A nanobody against IalB: mutations at the interface

The nanobody covered a patch of short strands and neighbouring loops on the invasion associated locus B (IalB) protein from Rhodobacterales. The strands offered mostly nonpolar side chains, including a tyrosine, while a proline-containing loop offered exposed backbone. Every structure and outcome here was computed, with effects on binding predicted from modelled interfaces rather than measured.

Target sequence, possibly a single domain of the protein: MGVLKWVLAATLLACPVAAQESYWQYGDWAVQVTAFDTREDLRVECSAHTGGDGMPSLRLSISNGDAGPPEHYPQLTLHETAPRGHNTQMQNGQAVVMIVDQSLAYYALVDGYFDEHGILNATAELRWQDAVYALIGMQAGQQMDVRLLQPDRASTRITLASLNGFTAAYGKMMDSCGHSLELVEPALD

Starting nanobody: QVQLVESGGGSVQAGGSLRLSCAASGYTLSNFAVGWFRQAPGKEREGVAALLSDFDISYYADSVKGRFTVSLDNAKNTVYLQMNSLKPEDTALYYCAAARLVRLGYLDPRSYDYWGQGTQVTVSA

Computed backbone of the complex, before any changes:
């Protein structure tokens, strides 16, 4: 199912598509906006990320075709790619915790897979139920500590990501794909 | 103040089943990691099962995999431990525990901040 979402977002249609890519840097976060002018409509895919370049990345994504807030908030995804012939730190079936400023904590299950080039990847995506709360916390926080959980010993740090520039990057990402910046917490019983 | 109350313990013959309950008050468990622990006489408290975030992420000690299942009922704010195919070595005082942040191991009792008083499970041969 996640692969199908990717395929639709990546749109590898037989018809040639002119893609316009735009890029912005806000502190330690980068925003990329890709506009595809298909024959029938304009598709815009927006993302904000930090990390990568030899480190795990944290990424948010949304498209102009998504419902958007309050029905749909982008879900933070941690992604790690191993060098060829090596393993990721995270492995399939493990859990991570994403901690904002040593206080707000969100758990995610690791999905490990080999890509089409035989390279091991691992992703951990926050649950949709946590998405809006994590976004609120990240706008107010300074760092996100992402740790791999263990059964019988202390968690190990996968990455310590800066949230410097996150609020601006989130705003640019959402605005570029035509979505509200409003963060509405779901009603609780 | 968070309070956890276990129930459902008792005596059962080997091969039988029991379901333990852990009812929480003062707090909603959906934002906590919840663990089940047990302590037999003369032994250290050991982790049995853990339920991380919104019931979709569960882990078990090797000694209970395939026999025990942890679950949460949000409406009742209650975590369950279904124990099947019970063995005499499962005899212990069983505790539920909760934490907002698991800093050590998720089966390590030191990771948990809130504890119930325990419920006894006795499995006869």
């Amino acid at each position: 199912m996640g692969v199908l979402k990717w395929v639709l977002a990546a749109t590898l249609l037989a018809c040639p598509v002119a893609a316009q890519e735009s890029y912005w840097q806000y502190g330690d976060w980068a925003v990329q906006v890709t506009a595809f002018d298909t024959r029938e409509d304009l598709r815009v895919e927006c993302s904000a990320h930090t990390g990568g370049d030899g480190m795990p990345s944290l990424r948010l994504s949304i498209s102009n075709g998504d419902a958007g807030p309050p029905e749909h908030y982008p879900q933070l995804t941690l992604h790690e790619t191993a060098p060829r012939g090596h393993n990721t730190q995270m492995q399939n079936g493990q859990a991570v915790v994403m901690i904002v400023d040593q206080s707000l904590a969100y758990y995610a299950l690791v999905d490990g897979y080999f890509d089409e080039h035989g390279i091991l990847n691992a992703t951990a995506e926050l649950r949709w139920q946590d998405a809006v709360y994590a976004l609120i916390g990240m706008q107010a926080g300074q760092q996100m500590d992402v740790r791999l959980l263990q059964p019988d010993r202390a968690s190990t740090r996968i990455t310590l990501a800066s949230l410097n520039g996150f609020t601006a990057a989130y705003g640019k990402m959402m605005d570029s794909c035509g979505h509200s910046l409003e963060l509405v917490e779901p009603a609780l019983d | 103040q968070v309070q956890l109350v276990e129930s459902g313990g008792g005596s059962v013959q080997a091969g039988g089943s029991l379901r333990l309950s852990c009812a929480a008050s003062g707090y909603t468990l959906s934002n906590f990691a919840v663990g089940w622990f047990r302590q037999a006489p003369g032994k250290e408290r050991e982790g049995v099962a853990a339920l991380l975030s919104d019931f979709d992420i569960s882990y078990y000690a090797d000694s209970v995999k395939g026999r025990f299942t942890v679950s949460l009922d949000n409406a009742k704010n209650t975590v369950y431990l279904q124990m099947n195919s019970l063995k005499p070595e499962d005899t212990a005082l069983y505790y539920c525990a909760a934490a907002r942040l698991v800093r050590l191991g998720y089966l390590d009792p030191r990771s948990y901040d809130y504890w119930g008083q325990g419920t006894q499970v006795t499995v006869s041969a």

Residues are numbered sequentially along each chain, not by an antibody scheme. In the starting model, the binder's CDR2 lay across the strands, and its CDR3 ran from target Y107 to the loop spanning target L149 to S155. Both chains have a residue 107, the target's being the tyrosine. All mutations were in the binder, and each candidate was built from and compared with the running best, initially the starting design.

1. Y59W changed a CDR2 tyrosine that rested against target A95 and hydrogen-bonded to the backbone of target G93, Q94 and A95. By the model, this candidate was far less likely to bind. No reliable placement on the target emerged, so there were no new contacts to read. Tryptophan is bulkier and lacks the hydroxyl, and it probably could not reproduce the tyrosine's fit against that strand.

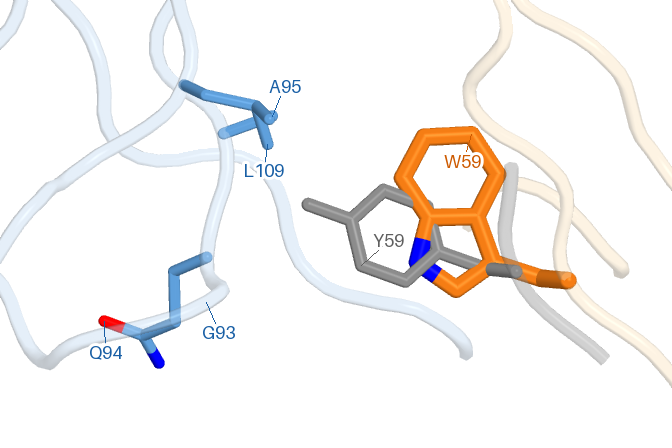
Y59W beside target G93, Q94, A95 and L109, with the old side chain in gray, the new one in orange and target residues in blue. Dashes in these pictures mark polar contacts in a single prediction; some don't hold up in repeat predictions, and the text doesn't count them.

2. I57Q+Y106F altered both contacting loops. Binder I57 had lain against target Y107, A108 and L109, while binder Y106 had leaned on target L149, Q150 and P151 and made backbone hydrogen bonds with Q150 and P151. The model rated the pair much less likely to bind and could not settle on a complex. Glutamine put a polar amide on a largely nonpolar patch, and phenylalanine removed a hydroxyl. This candidate could not separate those effects.

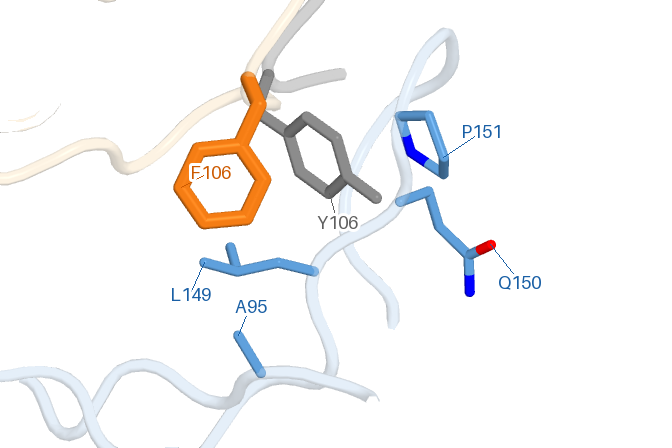
Y106F with target A95, L149, Q150 and P151.

3. Y106V+S111D shortened the tyrosine lying along target L149 to P151 and placed an acid at a CDR3 position with no lasting target contact. Binding was less likely, according to the model. V106 kept contact with target L149 and the backbone bond to Q150 but lost P151, and D111 made no consistent contact. The binder shifted: its D54 met target R127 and its F55 met target Y107 and A108, while its I57 left those two residues and its Y59 lost the bond to target G93. Valine may have been too short to span the loop, although S111D could also have contributed.

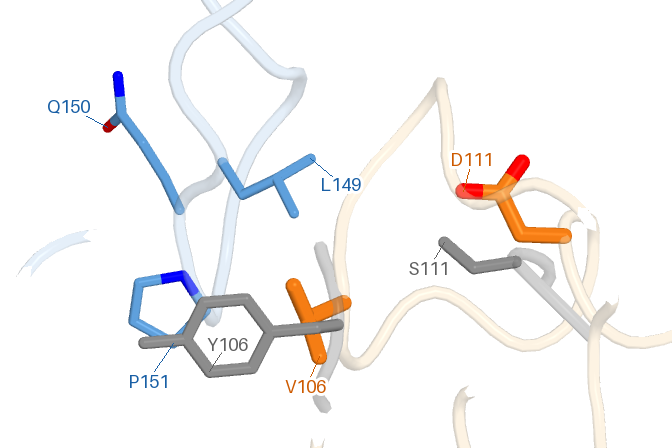
Y106V+S111D with target L149, Q150 and P151.

4. A33Y+D54Y introduced two large rings. Binder A33, in CDR1, had only grazed target Y107, and binder D54, in CDR2, had made no persistent contact. The candidate came out far less likely to bind in the model, with no dependable binding position. A tyrosine at 33 may have crowded target Y107, or the change at 54 may have disturbed CDR2, but neither was tested alone.

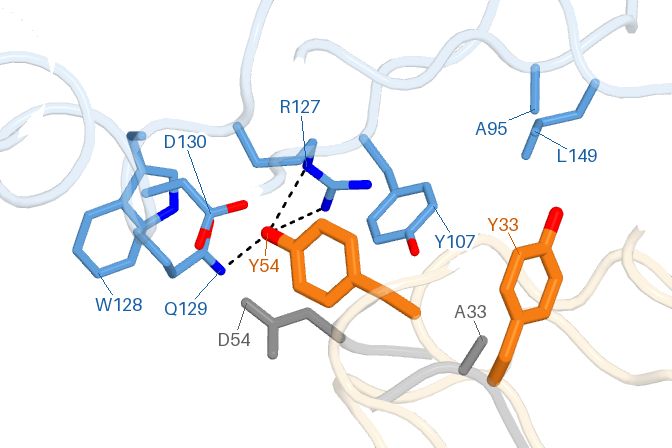
A33Y+D54Y with target A95, Y107, R127, W128, Q129, D130 and L149.

5. Y59S+R100T replaced the tyrosine bonded to target G93 through A95 and a CDR3 arginine whose backbone hydrogen-bonded to target Y107. The predicted likelihood of binding fell sharply, and the model found no convincing way to dock the candidate. Serine has a hydroxyl but cannot hold it as far out as tyrosine does, which may have cost the strand contacts. Threonine, branched close to the main chain, could also have reshaped CDR3.

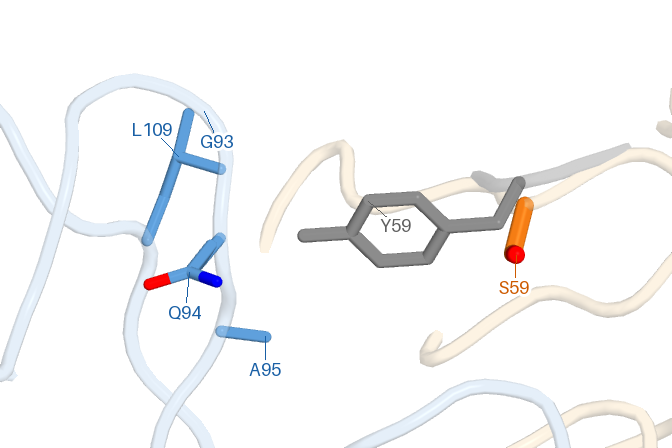
Y59S, laid onto the earlier design's pose, with target G93, Q94, A95 and L109.

6. R100T+Y106F combined mutations at two CDR3 residues, the one bonded through its backbone to target Y107 and the one lying along target L149 to P151. The model judged it far less likely to bind and left its position unresolved. Both residues had made their hydrogen bonds through the main chain, which these substitutions retain, so the contacts did not explain the loss. An altered loop shape was one possibility.

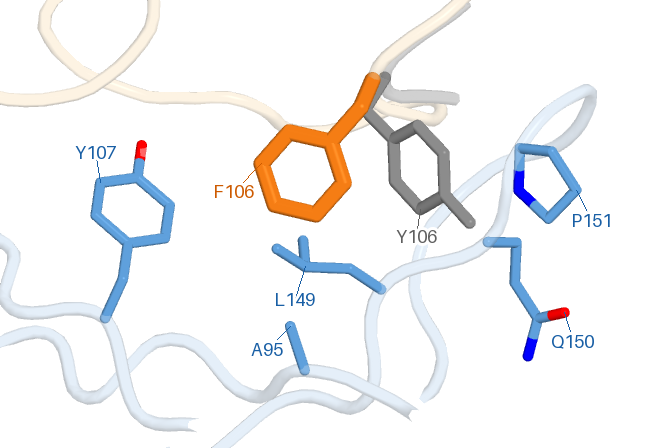
Y106F, laid onto the earlier design's pose, with target A95, Y107, L149, Q150 and P151.

7. Y106W enlarged the ring that sat against target L149, Q150 and P151. This single mutation left the nanobody much less likely to bind, by the model, and no trustworthy complex formed. Aromatic character alone was apparently insufficient. The wider indole may not have fitted while the backbone stayed paired with the target loop.

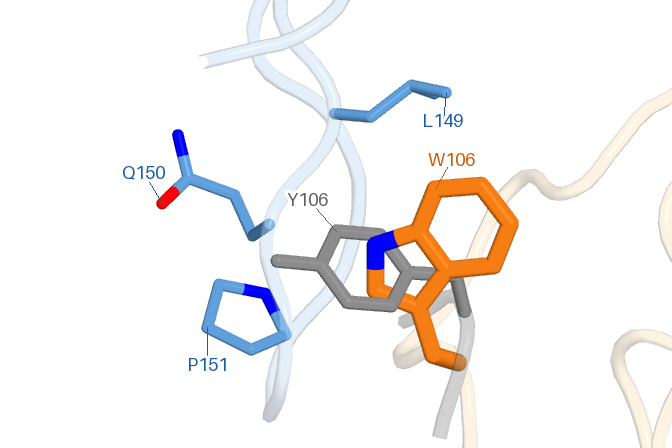
Y106W with target L149, Q150 and P151.

8. L107R put a charge in place of the binder leucine that touched target P151 and shared a backbone hydrogen bond with it. In the model, binding became far less likely, and the candidate had no well-defined position. Although acidic target D152 lay next door, a flexible, charged side chain was probably a poor substitute for a nonpolar one against the proline ring.

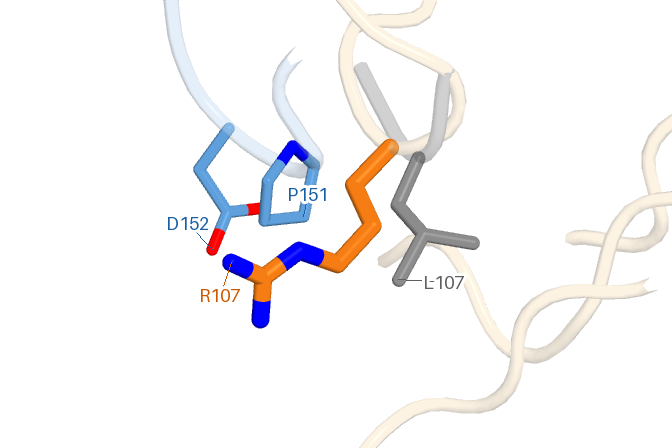
L107R, laid onto the earlier design's pose, with target P151 and D152.

9. L104Y+L107F exchanged two CDR3 leucines for aromatic residues. Binder L104 had rested on target A154, and binder L107 on target P151. The model found this candidate more likely to bind, and it became the running best, carrying both mutations forward. Y104 only brushed target Q150, R153, A154 and S155, while F107 kept both the side-chain contact and the backbone bond with P151. Aromatic rings often stack well on proline, which made F107 a plausible source of the gain, but the pairing left the credit unassigned.

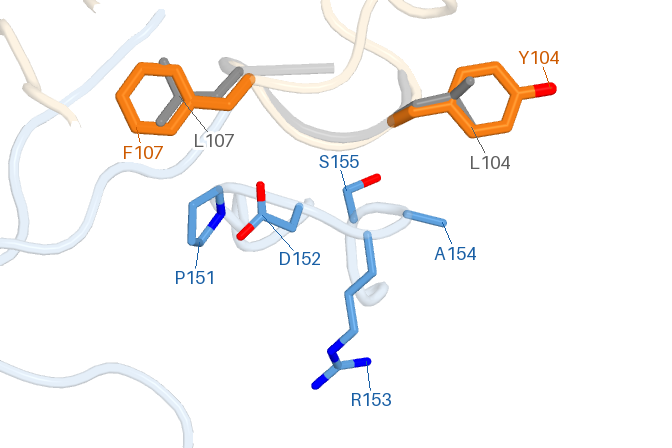
L104Y+L107F with target P151, D152, R153, A154 and S155.

10. Y104G+Y106L removed the side chain that skimmed target Q150 and R153 to S155, and replaced the ring lying along target L149 to P151. Compared with the running best, it was far less likely to bind, by the model. G104 stayed in faint contact with the loop, and L106 held the backbone bonds and touched Q150 and P151 but lost L149. Binder L52 now met target L149, binder D54 met target R127, and binder Y59 gave up target G93 and A95 for contact with P151. A poorer fit at 106, added flexibility from glycine, or both may have unsettled the interface.

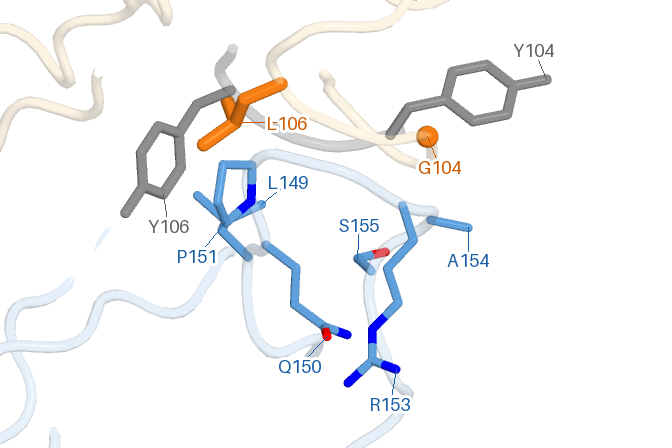
Y104G+Y106L with target L149, Q150, P151, R153, A154 and S155.

11. Y104E placed an acid where the tyrosine had made only glancing contact with target Q150, R153, A154 and S155. The computed likelihood of binding rose, and this candidate became the running best, with E104 and F107. E104 touched the same residues just as lightly, but neighbouring binder R103 regained a backbone-to-backbone hydrogen bond with target S155 that the starting design had shown. Glutamate may have suited this polar edge and let the backbones align. Target R153 was nearby, although no salt bridge appeared.

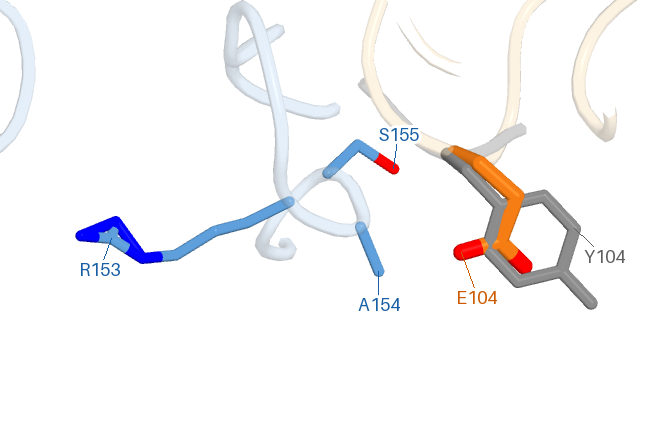
Y104E with target R153, A154 and S155.

12. I57L moved the branch point of the CDR2 side chain that lay against target Y107, A108 and L109. The candidate was about as likely to bind as the running best, by the model, so I57 was retained. L57 kept those contacts and reached target A95, and binder R103 added a hydrogen bond to the backbone of target Q102. The patch seemed to accept either aliphatic shape, and the extra contacts brought no predicted advantage.

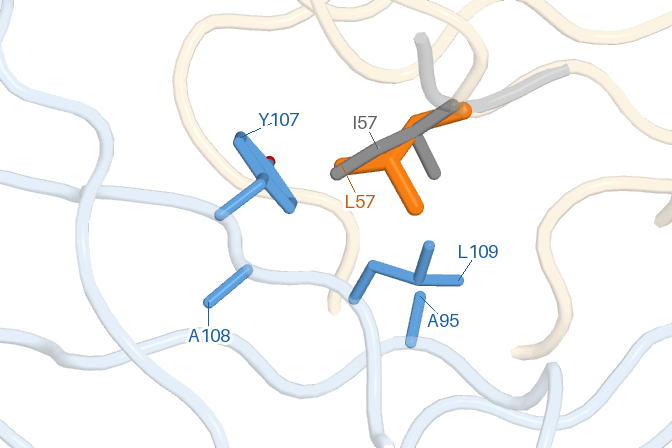
I57L with target A95, Y107, A108 and L109.

13. E104F+Y106Q made the lightly contacting position near target R153 to S155 aromatic, and turned the tyrosine on target L149 to P151 into an amide. The model made this pair much less likely to bind and gave it no credible placement. Glutamine lacks the ring's broad nonpolar face, and phenylalanine may have undone the benefit of glutamate. Their shares of the loss remained unknown.

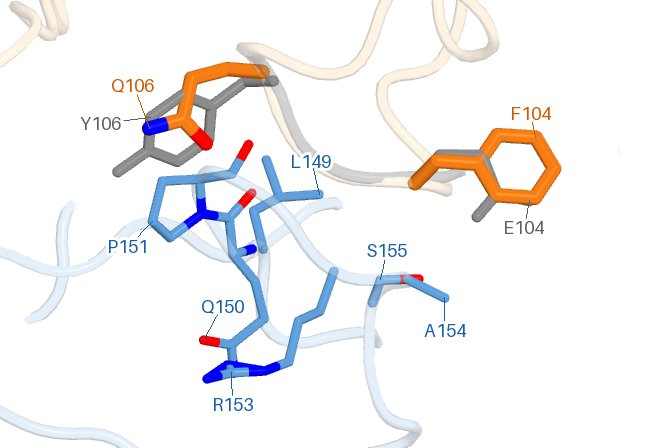
E104F+Y106Q, laid onto the earlier design's pose, with target L149, Q150, P151, R153, A154 and S155.

14. F107R replaced the binder ring that lay against target P151, at a position also bonded to that proline through the backbone. By the model, the candidate was far less likely to bind. R107 nevertheless kept both interactions and formed a salt bridge with target D152, while binder R103 came close to the like-charged target R147. An exposed salt bridge often yields little, and it probably did not offset the lost ring and the possible repulsion. Arginine had now fared badly here in two backgrounds.

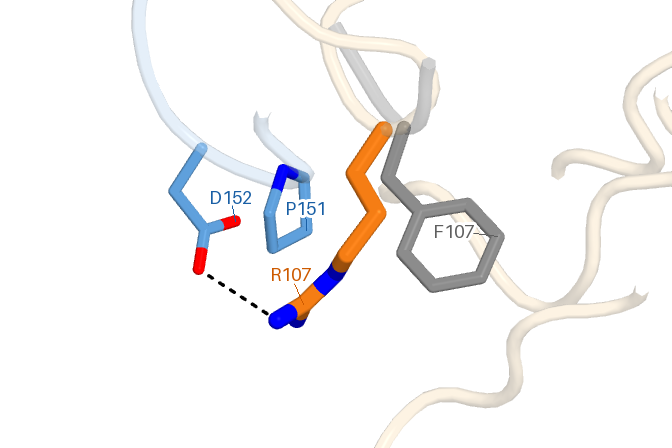
F107R with target P151 and D152.

15. Y106F, this time alone, removed just the hydroxyl from the tyrosine lying along target L149, Q150 and P151. Binding was predicted to be far less likely, and the model could not place the nanobody with any certainty. The contacts did not explain this, since the tyrosine's hydrogen bonds to the target had all involved its backbone. The hydroxyl may have helped to hold CDR3 in shape or to keep the ring's tip solvated. This mutation might also have been enough to account for candidates 2 and 6.

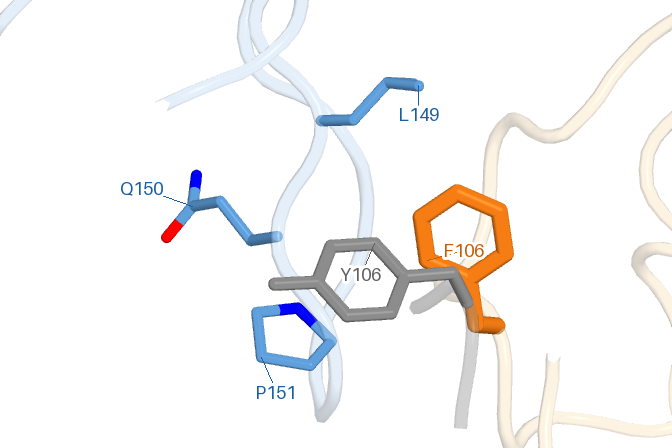
Y106F with target L149, Q150 and P151.

16. F107W enlarged the binder ring resting on target P151. The model rated it less likely to bind than the running best. W107 preserved the proline contact and backbone bond, and binder E104 gained a backbone hydrogen bond with target R153, so no lost contact accounted for the decline. The larger ring may simply have fitted the small proline surface less well.

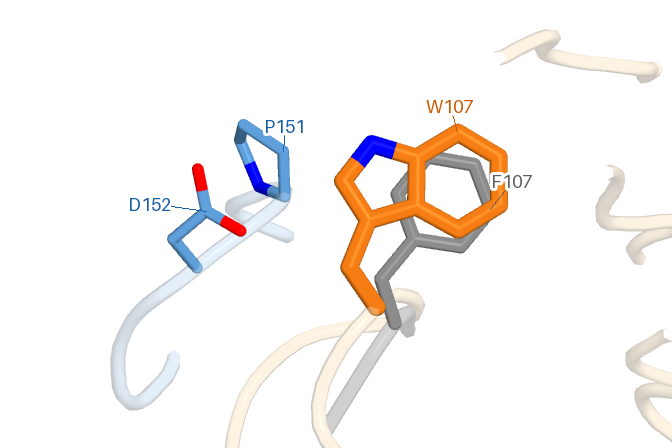
F107W with target P151 and D152.

The best design overall was candidate 11, which differed from the start by L104E+L107F. By the model, it was far more likely to bind than the starting nanobody, although its interface was predicted with only moderate confidence.

Final nanobody: QVQLVESGGGSVQAGGSLRLSCAASGYTLSNFAVGWFRQAPGKEREGVAALLSDFDISYYADSVKGRFTVSLDNAKNTVYLQMNSLKPEDTALYYCAAARLVREGYFDPRSYDYWGQGTQVTVSA

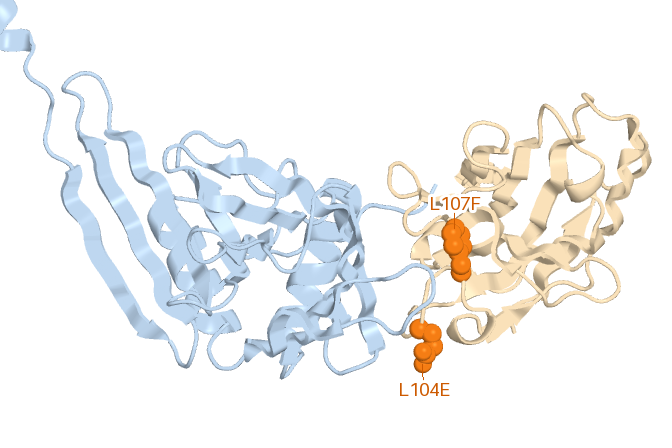
The whole final complex, with the target in pale blue, the binder in pale orange and the side chains at L104E and L107F as orange spheres.

In the final model, binder A33, L52 and I57 gathered around target Y107, to which the backbones of binder R100 and V102 hydrogen-bonded. Binder L101 covered target V97 and I99, and binder D54 formed a salt bridge with target R127. The backbones of binder R103, G105, Y106 and F107 bonded to the target loop between Q150 and S155.

The predictions favored a binder that kept this backbone pairing along with nonpolar cover over the strands. They favored tyrosine at binder 59, reaching the backbone of target G93 and A95, and tyrosine at binder 106, along target L149 to P151, where even phenylalanine was a large setback. At binder 57, isoleucine and leucine served about equally. At binder 107, phenylalanine against target P151 did better than tryptophan and far better than arginine, and at the lightly contacting 104, glutamate did better than tyrosine. The predictions argued against resizing either key tyrosine or giving up the nonpolar contact on P151 for a salt bridge. They also disfavored A33Y+D54Y and the combinations containing I57Q or R100T, though those mutations were never tested singly.